# Sequence edits in a minibinder against a bacterial DUF86 protein

The target was a bacterial DUF86 domain-containing protein.

Target sequence: MNSGDLQRIMHILTYCRDIESFIKRFGMDYQAFIMDRAYFNAVSMCILQIGELANGLSVEFREETKEQMQWDLIRGMRNWLAHAYTEMDENVIWETATNSIPVLLHFCKKVIAQVTNDKGL

Starting binder sequence: SRRPLTPQEQMSLRYYRLFLSRYRETKEALRRDPSEASRRKHESAERFLREAIEYIRAVNPELAEEAAREAARV

Backbone model:
């Protein structure tokens, strides 16, 4: 994993934690999510940024980690999310925020922990 | 093994279930109101459902075959 990949993983983790924070702040409640444009926009922006960062990960890193993370799906979510945001389809964004993001967060933590151990950092 | 599913399988299956539900809903909406807006939503739902099945196939071809058969019955 090169330093650019590590930097992107660290940024992805930050956005995942931001989404977690927004869910705690606004509520783990779908009705609250669809009724509050600030909630919807804050989560949507984080997810779109995650998609851009995932798109920038090296081919080597994505291939090396493909058994732990389906990067094709994460990258493909960008198209689903752009369409969902344009059509105000809160379901796709909510599914991603509440189910996919926790898996990605856990994965990012493990990657960073492994790099820290391997390099003695 | 039938269970437990891997995190990748669970993730792709959850999107499949979401898009299958939307495919059903938009199909019914289109029947009630055959407008351009209803048509666009149904076509998008169909396209996204097909994509979700292919993401399942990338991690579990047998599960994707089951999903495809279920979707064909809707």
């Amino acid at each position: 994993m090169n330093s650019g990949d590590l930097q992107r993983i660290m940024h992805i983790l930050t956005y995942c934690r931001d989404i977690e924070s927004f869910i705690k702040r606004f509520g783990m409640d779908y009705q609250a999510f669809i009724m509050d444009r600030a909630y919807f926009n804050a989560v949507s922006m984080c997810i779109l940024q995650i998609g851009e960062l995932a798109n920038g990960l090296s081919v080597e890193f994505r291939e090396e980690t493909k058994e732990q993370m389906q990067w094709d799906l994460i990258r493909g979510m960008r198209n689903w999310l752009a369409h969902a945001y344009t059509e105000m389809d809160e379901n796709v964004i909510w599914e991603t925020a509440t189910n996919s993001i926790p898996v990605l967060l856990h994965f990012c933590k493990k990657v960073i922990a492994q790099v820290t151990n391997d390099k003695g950092l | 093994s039938r269970r437990p599913l891997t995190p990748q399988e669970q993730m792709s299956l959850r999107y499949y279930r979401l898009f299958l539900s939307r495919y059903r809903e938009t199909k019914e909406a289109l029947r009630r109101d055959p407008s351009e807006a209803s048509r666009r939503k149904h076509e998008s739902a169909e396209r996204f459902l097909r994509e979700a099945i292919e993401y399942i196939r990338a991690v579990n071809p047998e599960l994707a075959e089951e999903a495809a058969r279920e979707a064909a019955r809707v």

All structures and effects on binding were computational predictions, and none was measured.

## 1. Position 59

In the variant with alanine in place of binder Val59, predicted recognition of the target was about equal to that of the starting sequence, which remained the working design. Val59, on helix 2, had rested against target Gln70, whereas alanine only grazed it. This small contact appeared to contribute little.

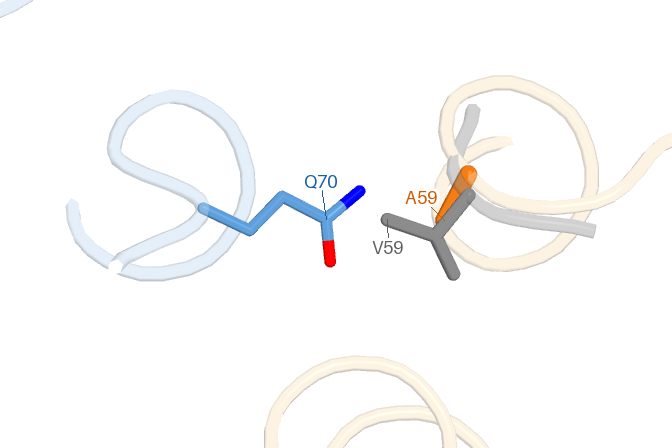
Alanine in place of Val59 beside target Gln70, with the old side chain gray, the new one orange and the target blue. Here and below, any dashes link polar atoms that lie close in one sampled model; a bond that most other predictions lack is treated as absent in the text.

## 2. Positions 8, 11 and 15

Glutamate in place of Gln8, arginine in place of Met11 and glutamine in place of Tyr15 together gave far looser predicted binding than the working design. The variant could not be placed reliably on the target.

All three residues lay on helix 1. Gln8 had hydrogen-bonded to the target backbone at Lys66 and Glu67, and Met11 had lain against target Leu73, Ser100 and Val103. Tyr15 had nestled among target Leu73, Met77, Trp80, Glu95 and Thr96. Charged and polar replacements probably suited this partly hydrophobic surface poorly, although no single edit could be blamed.

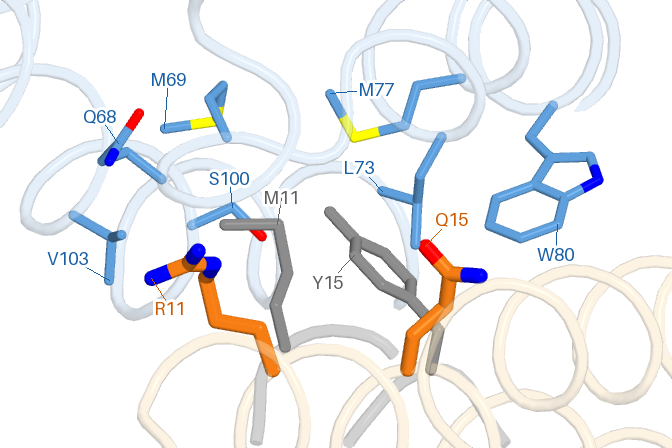
Glutamine in place of Tyr15 and arginine in place of Met11, laid onto the earlier pose near target Leu73, Trp80, Ser100 and Val103.

## 3. Position 15

With phenylalanine in place of Tyr15, modelled binding moved sharply downward from the working design, and no dependable binding arrangement emerged. The edit kept the aromatic ring but removed the hydroxyl from a residue that had hydrogen-bonded to target Thr96 and Ser100. This suggested that ring packing alone was insufficient and that those bonds helped fix the binder's position.

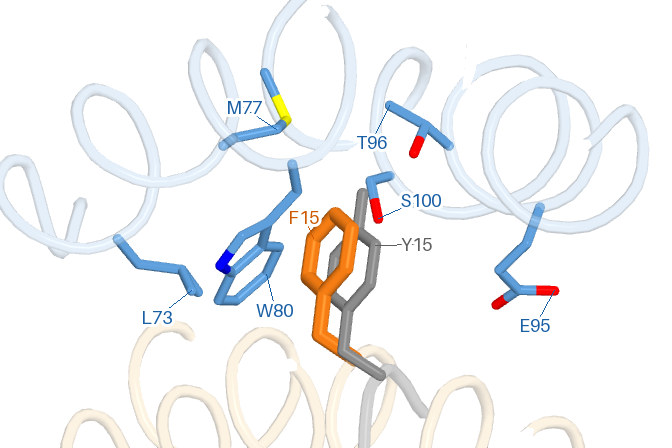
Phenylalanine in place of Tyr15 among target Leu73, Trp80, Thr96 and Ser100.

## 4. Position 44

Lysine in place of Ser44 was essentially neutral for predicted binding and was not adopted. Serine, on helix 2, had hydrogen-bonded to target His83. Lysine also bonded to that histidine and laid its longer chain against it, without evident benefit.

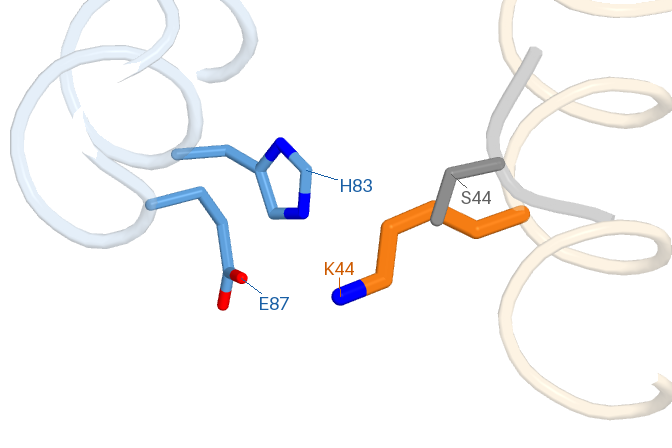
Lysine in place of Ser44 near target His83 and Glu87.

## 5. Positions 14, 40 and 55

With lysine in place of Arg14, glutamine in place of Arg40 and glutamate in place of Tyr55, the binder was expected to grip far more loosely than the working design. Its position on the target became uncertain.

Arg14 and Arg40 had formed salt bridges with target Glu95 and Glu87, respectively, while Tyr55 had packed against target Asp72, Leu73 and Trp80. Removing a positive charge and exchanging an aromatic ring for a carboxylate near an aspartate were both plausible costs, but their effects were not separated.

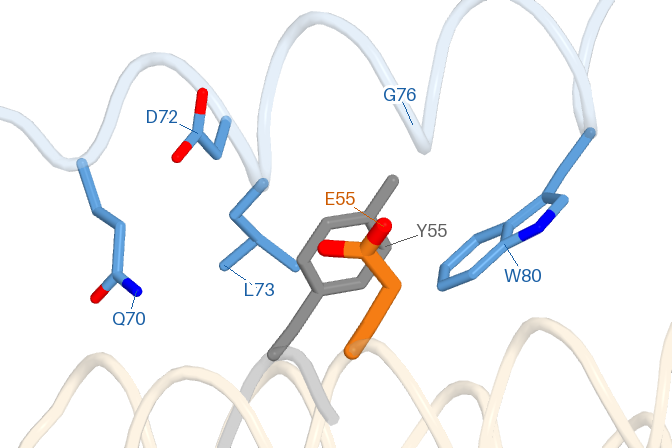
Glutamate in place of Tyr55 near target Gln70, Asp72, Leu73 and Trp80.

## 6. Position 58

In the variant with proline in place of Ala58, predicted recognition improved, and this became the working design. Both residues, on helix 2, only brushed target Gln70. Elsewhere, binder Tyr15 gained packing against target Ser100 and binder Tyr55 against target Gly76, while binder Gln8 lost its bond to the backbone of target Lys66. Proline restricts backbone geometry, so it may have acted indirectly by adjusting how the helices sat.

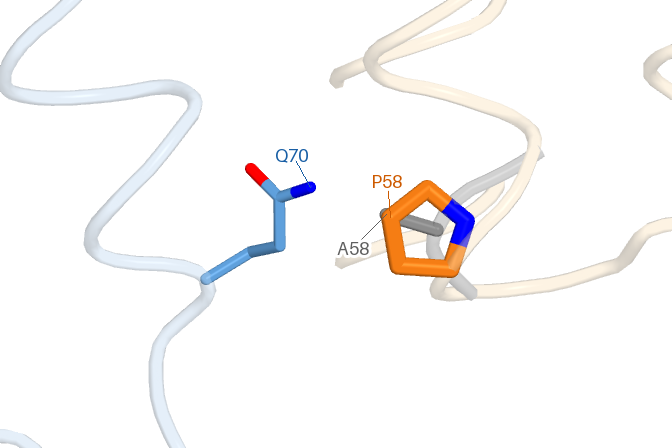
Proline in place of Ala58 beside target Gln70.

## 7. Positions 15, 47 and 51

Tryptophan in place of Tyr15, tyrosine in place of Arg47 and leucine in place of Glu51 gave much looser computed binding than the working design, with no well-defined complex. Arg47 had made no consistent target contact, but Glu51 had hydrogen-bonded to target Trp80, which a leucine side chain cannot do. Tryptophan was also bulkier than tyrosine and lacked its hydroxyl. The result agreed with variant 3 without isolating position 15.

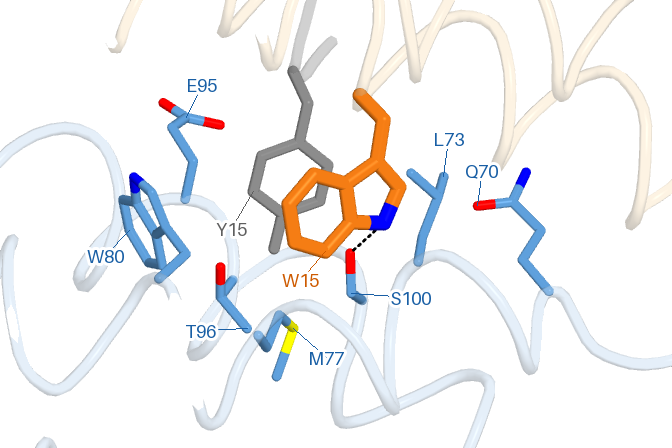
Tryptophan in place of Tyr15 among target Met77, Trp80, Thr96 and Ser100.

## 8. Position 12

With leucine in place of Ser12, modelled binding fell far below that of the working design. Serine, on helix 1, had scarcely reached target Leu73. Leucine packed against it, but binder Met11 lost its own contact there, and the tyrosine packing gained in variant 6 disappeared. The larger side chain probably crowded its neighbours, at a cost that outweighed the new hydrophobic contact.

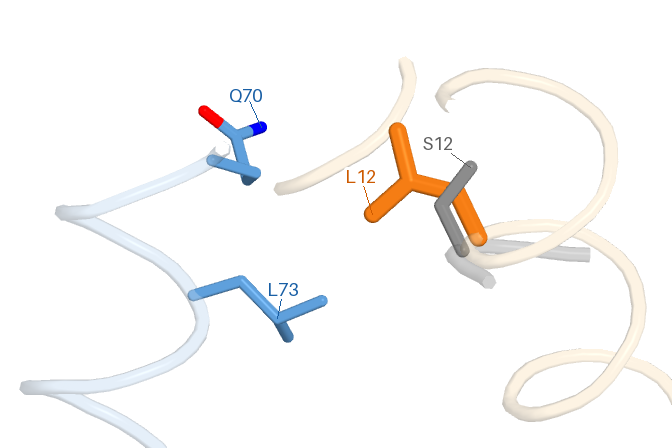
Leucine in place of Ser12 near target Gln70 and Leu73.

## 9. Position 18

Asparagine in place of Leu18 was a large loss for predicted binding. Leucine, on helix 1, had lain against target Val92 and Glu95. Asparagine instead hydrogen-bonded to target Asn91, and binder Arg14 lost its packing and salt bridge with target Glu95. The new bond apparently could not replace nonpolar contact that may also have supported the neighbouring ion pair.

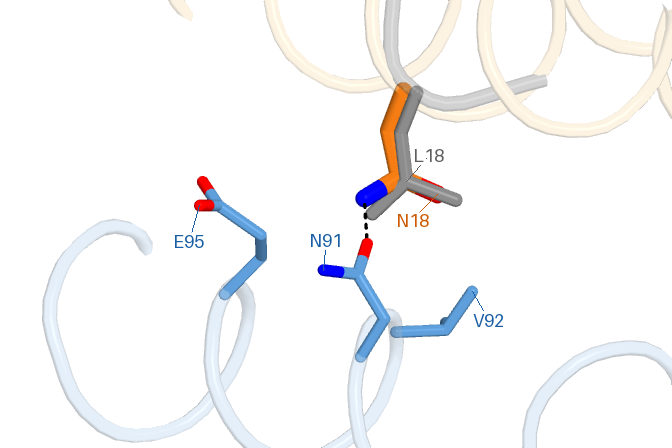
Asparagine in place of Leu18 near target Asn91, Val92 and Glu95.

## 10. Positions 15, 48 and 55

With serine in place of Tyr15, methionine in place of Phe48 and asparagine in place of Tyr55, the expected grip was much weaker than that of the working design. No trustworthy placement was found. Each original ring had contacted target Trp80, so the edits together probably dismantled much of the aromatic packing around it.

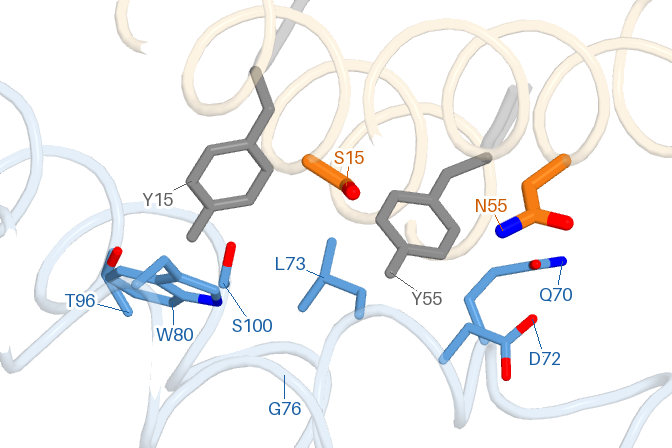
Serine in place of Tyr15 and asparagine in place of Tyr55 near target Leu73, Trp80, Thr96 and Ser100.

## 11. Positions 14, 22 and 51

In the variant with glutamate in place of Arg14, leucine in place of Arg22 and tryptophan in place of Glu51, predicted recognition was far poorer than in the working design. The binder's orientation was unresolved. Arg14 had paired with target Glu95, and Arg22 with target Asp89. Charge repulsion, lost salt bridges and added bulk beside target Trp80 could each have contributed.

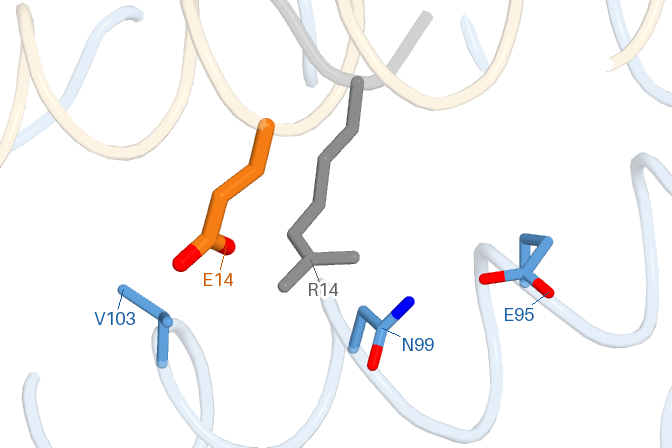
Glutamate in place of Arg14 near target Glu95, Asn99 and Val103.

## 12. Positions 18, 44 and 48

Alanine in place of Leu18, with lysine in place of both Ser44 and Phe48, gave far looser predicted binding than the working design. Lys44 and Lys48 formed new salt bridges with target Glu87 and Asp89, respectively, and Ala18 still touched target Val92. However, the packing of Phe48 against target Trp80 and His83 was gone, as was that of Leu18 against target Glu95. Surface ion pairs compete with water and probably repaid little of this loss.

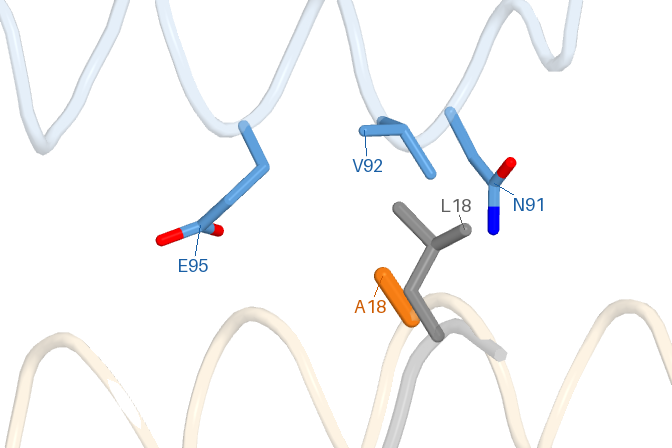
Alanine in place of Leu18 near target Asn91, Val92 and Glu95.

## 13. Positions 7, 8 and 44

With glutamine in place of Pro7, asparagine in place of Gln8 and tyrosine in place of Ser44, modelled binding moved upward. All three edits joined Pro58 in the working design.

On helix 1, Gln7 packed against target Val103, which proline had hardly reached, and took over the bond from Gln8 to the backbone of target Gln68. The shorter Asn8 bonded to the target backbone at Lys66 and Gln70. On helix 2, Tyr44 leaned against target His83. Amides pair well with exposed backbone groups, but the gain could be assigned only to the combination. It came despite losses that included the salt bridge from binder Arg14 to target Glu95.

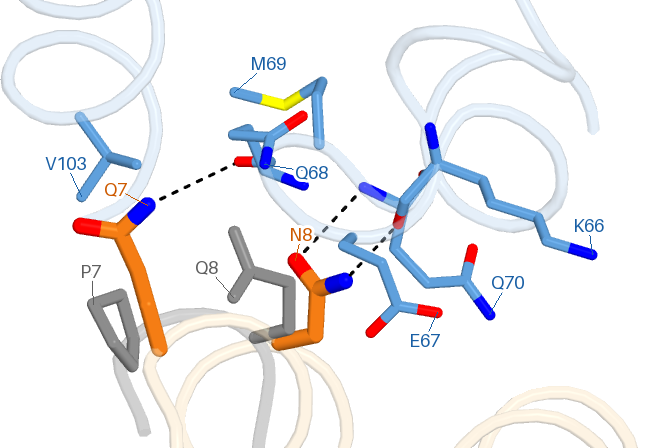
Asparagine in place of Gln8 and glutamine in place of Pro7 near target Lys66, Gln68, Gln70 and Val103.

## 14. Position 21

Alanine in place of Ser21 made no clear difference to computed binding and was not kept. Neither residue at this helix 1 position engaged the target consistently, which probably explained the tolerance.

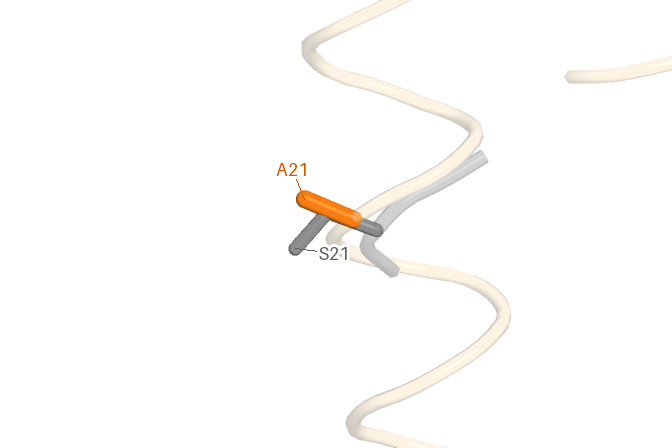
Alanine in place of Ser21, with no target residue close enough to be drawn.

## 15. Position 52

With glycine in place of Ala52, the binder was expected to grip more tightly than the working design, and the edit was carried forward. Alanine, on helix 2, had touched target Trp80, whereas glycine made no lasting contact.

Binder Arg14 regained its salt bridge with target Glu95 but left target Asn99. Binder Tyr15 exchanged packing against target Met77 for Val92, and binder Arg22 went from a salt bridge to simple contact with target Asp89. Removing a methyl group may have let the interface settle differently, but these mixed changes did not clearly explain the gain.

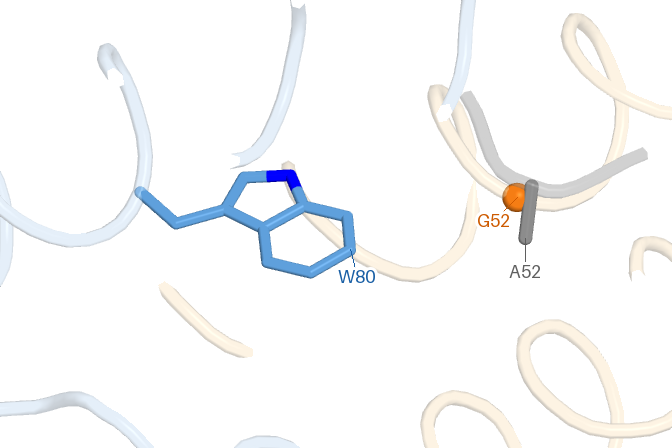
Glycine in place of Ala52 beside target Trp80.

## 16. Position 19

In the variant with tryptophan in place of Phe19, predicted recognition was much poorer than in the working design. Phenylalanine, on helix 1, had contacted target Trp80 and Val92, and tryptophan kept only the former. Binder Tyr44 and Phe48 shifted from target Ala84 to His83, and Phe48 also lost target Met88. The larger ring probably disturbed the seating of helix 2, and a restored salt bridge from binder Arg22 to target Asp89 did not compensate.

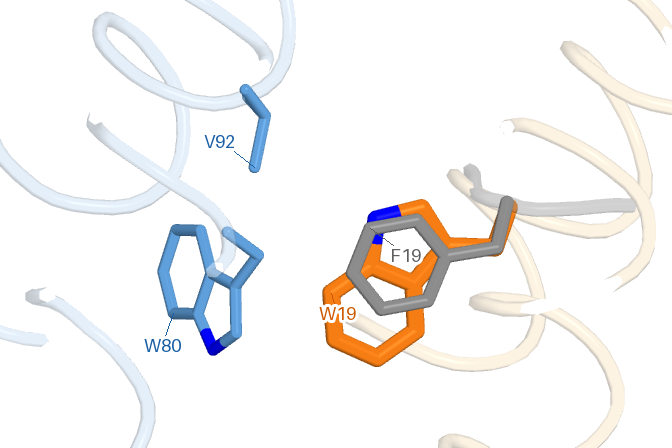
Tryptophan in place of Phe19 near target Trp80 and Val92.

## 17. Position 15

Glycine in place of Tyr15 gave far looser modelled binding than the working design, with no convincing binding mode. The edit removed a side chain that had packed against target Leu73, Trp80, Val92 and Glu95 and bonded to Thr96 and Ser100. Glycine may also have destabilized helix 1, although variant 3 suggested that losing the hydroxyl was damaging enough.

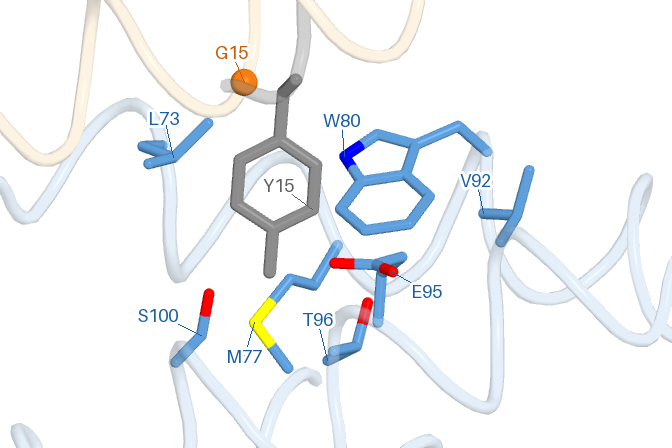
Glycine in place of Tyr15 among target Leu73, Trp80, Val92, Thr96 and Ser100.

## Final design and target preferences

The best design was variant 15, whose predicted binding was far better than that of the starting sequence. It carried the new residues Gln7, Asn8, Tyr44, Gly52 and Pro58.

Final binder sequence: SRRPLTQNEQMSLRYYRLFLSRYRETKEALRRDPSEASRRKHEYAERFLREGIEYIRPVNPELAEEAAREAARV

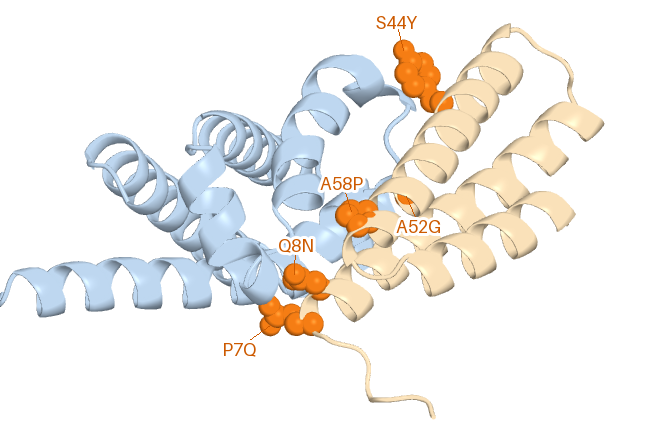
The final complex, with the target pale blue, the binder pale orange and the side chains that differ from the start as orange spheres.

The predictions most consistently favored tyrosine at binder position 15, with its ring against target Leu73 and Trp80 and its hydroxyl available to Thr96 and Ser100. Every variant that replaced it fared far worse. Single edits also supported nonpolar Leu18 over asparagine and Phe19 over the larger tryptophan. Binder Met11, Phe48 and Tyr55 extended the hydrophobic surface, while Arg14, Arg22 and Arg40 faced acidic target residues, although the evidence for these came only from combined edits.

The predictions further favored glycine at binder position 52, proline at 58 and, as a group, amides at 7 and 8 with tyrosine at 44. Positions 21 and 59 tolerated alanine. They argued against added bulk at positions 12 and 19, and against trading hydrophobic packing around target Trp80 and Val92 for new hydrogen bonds or salt bridges.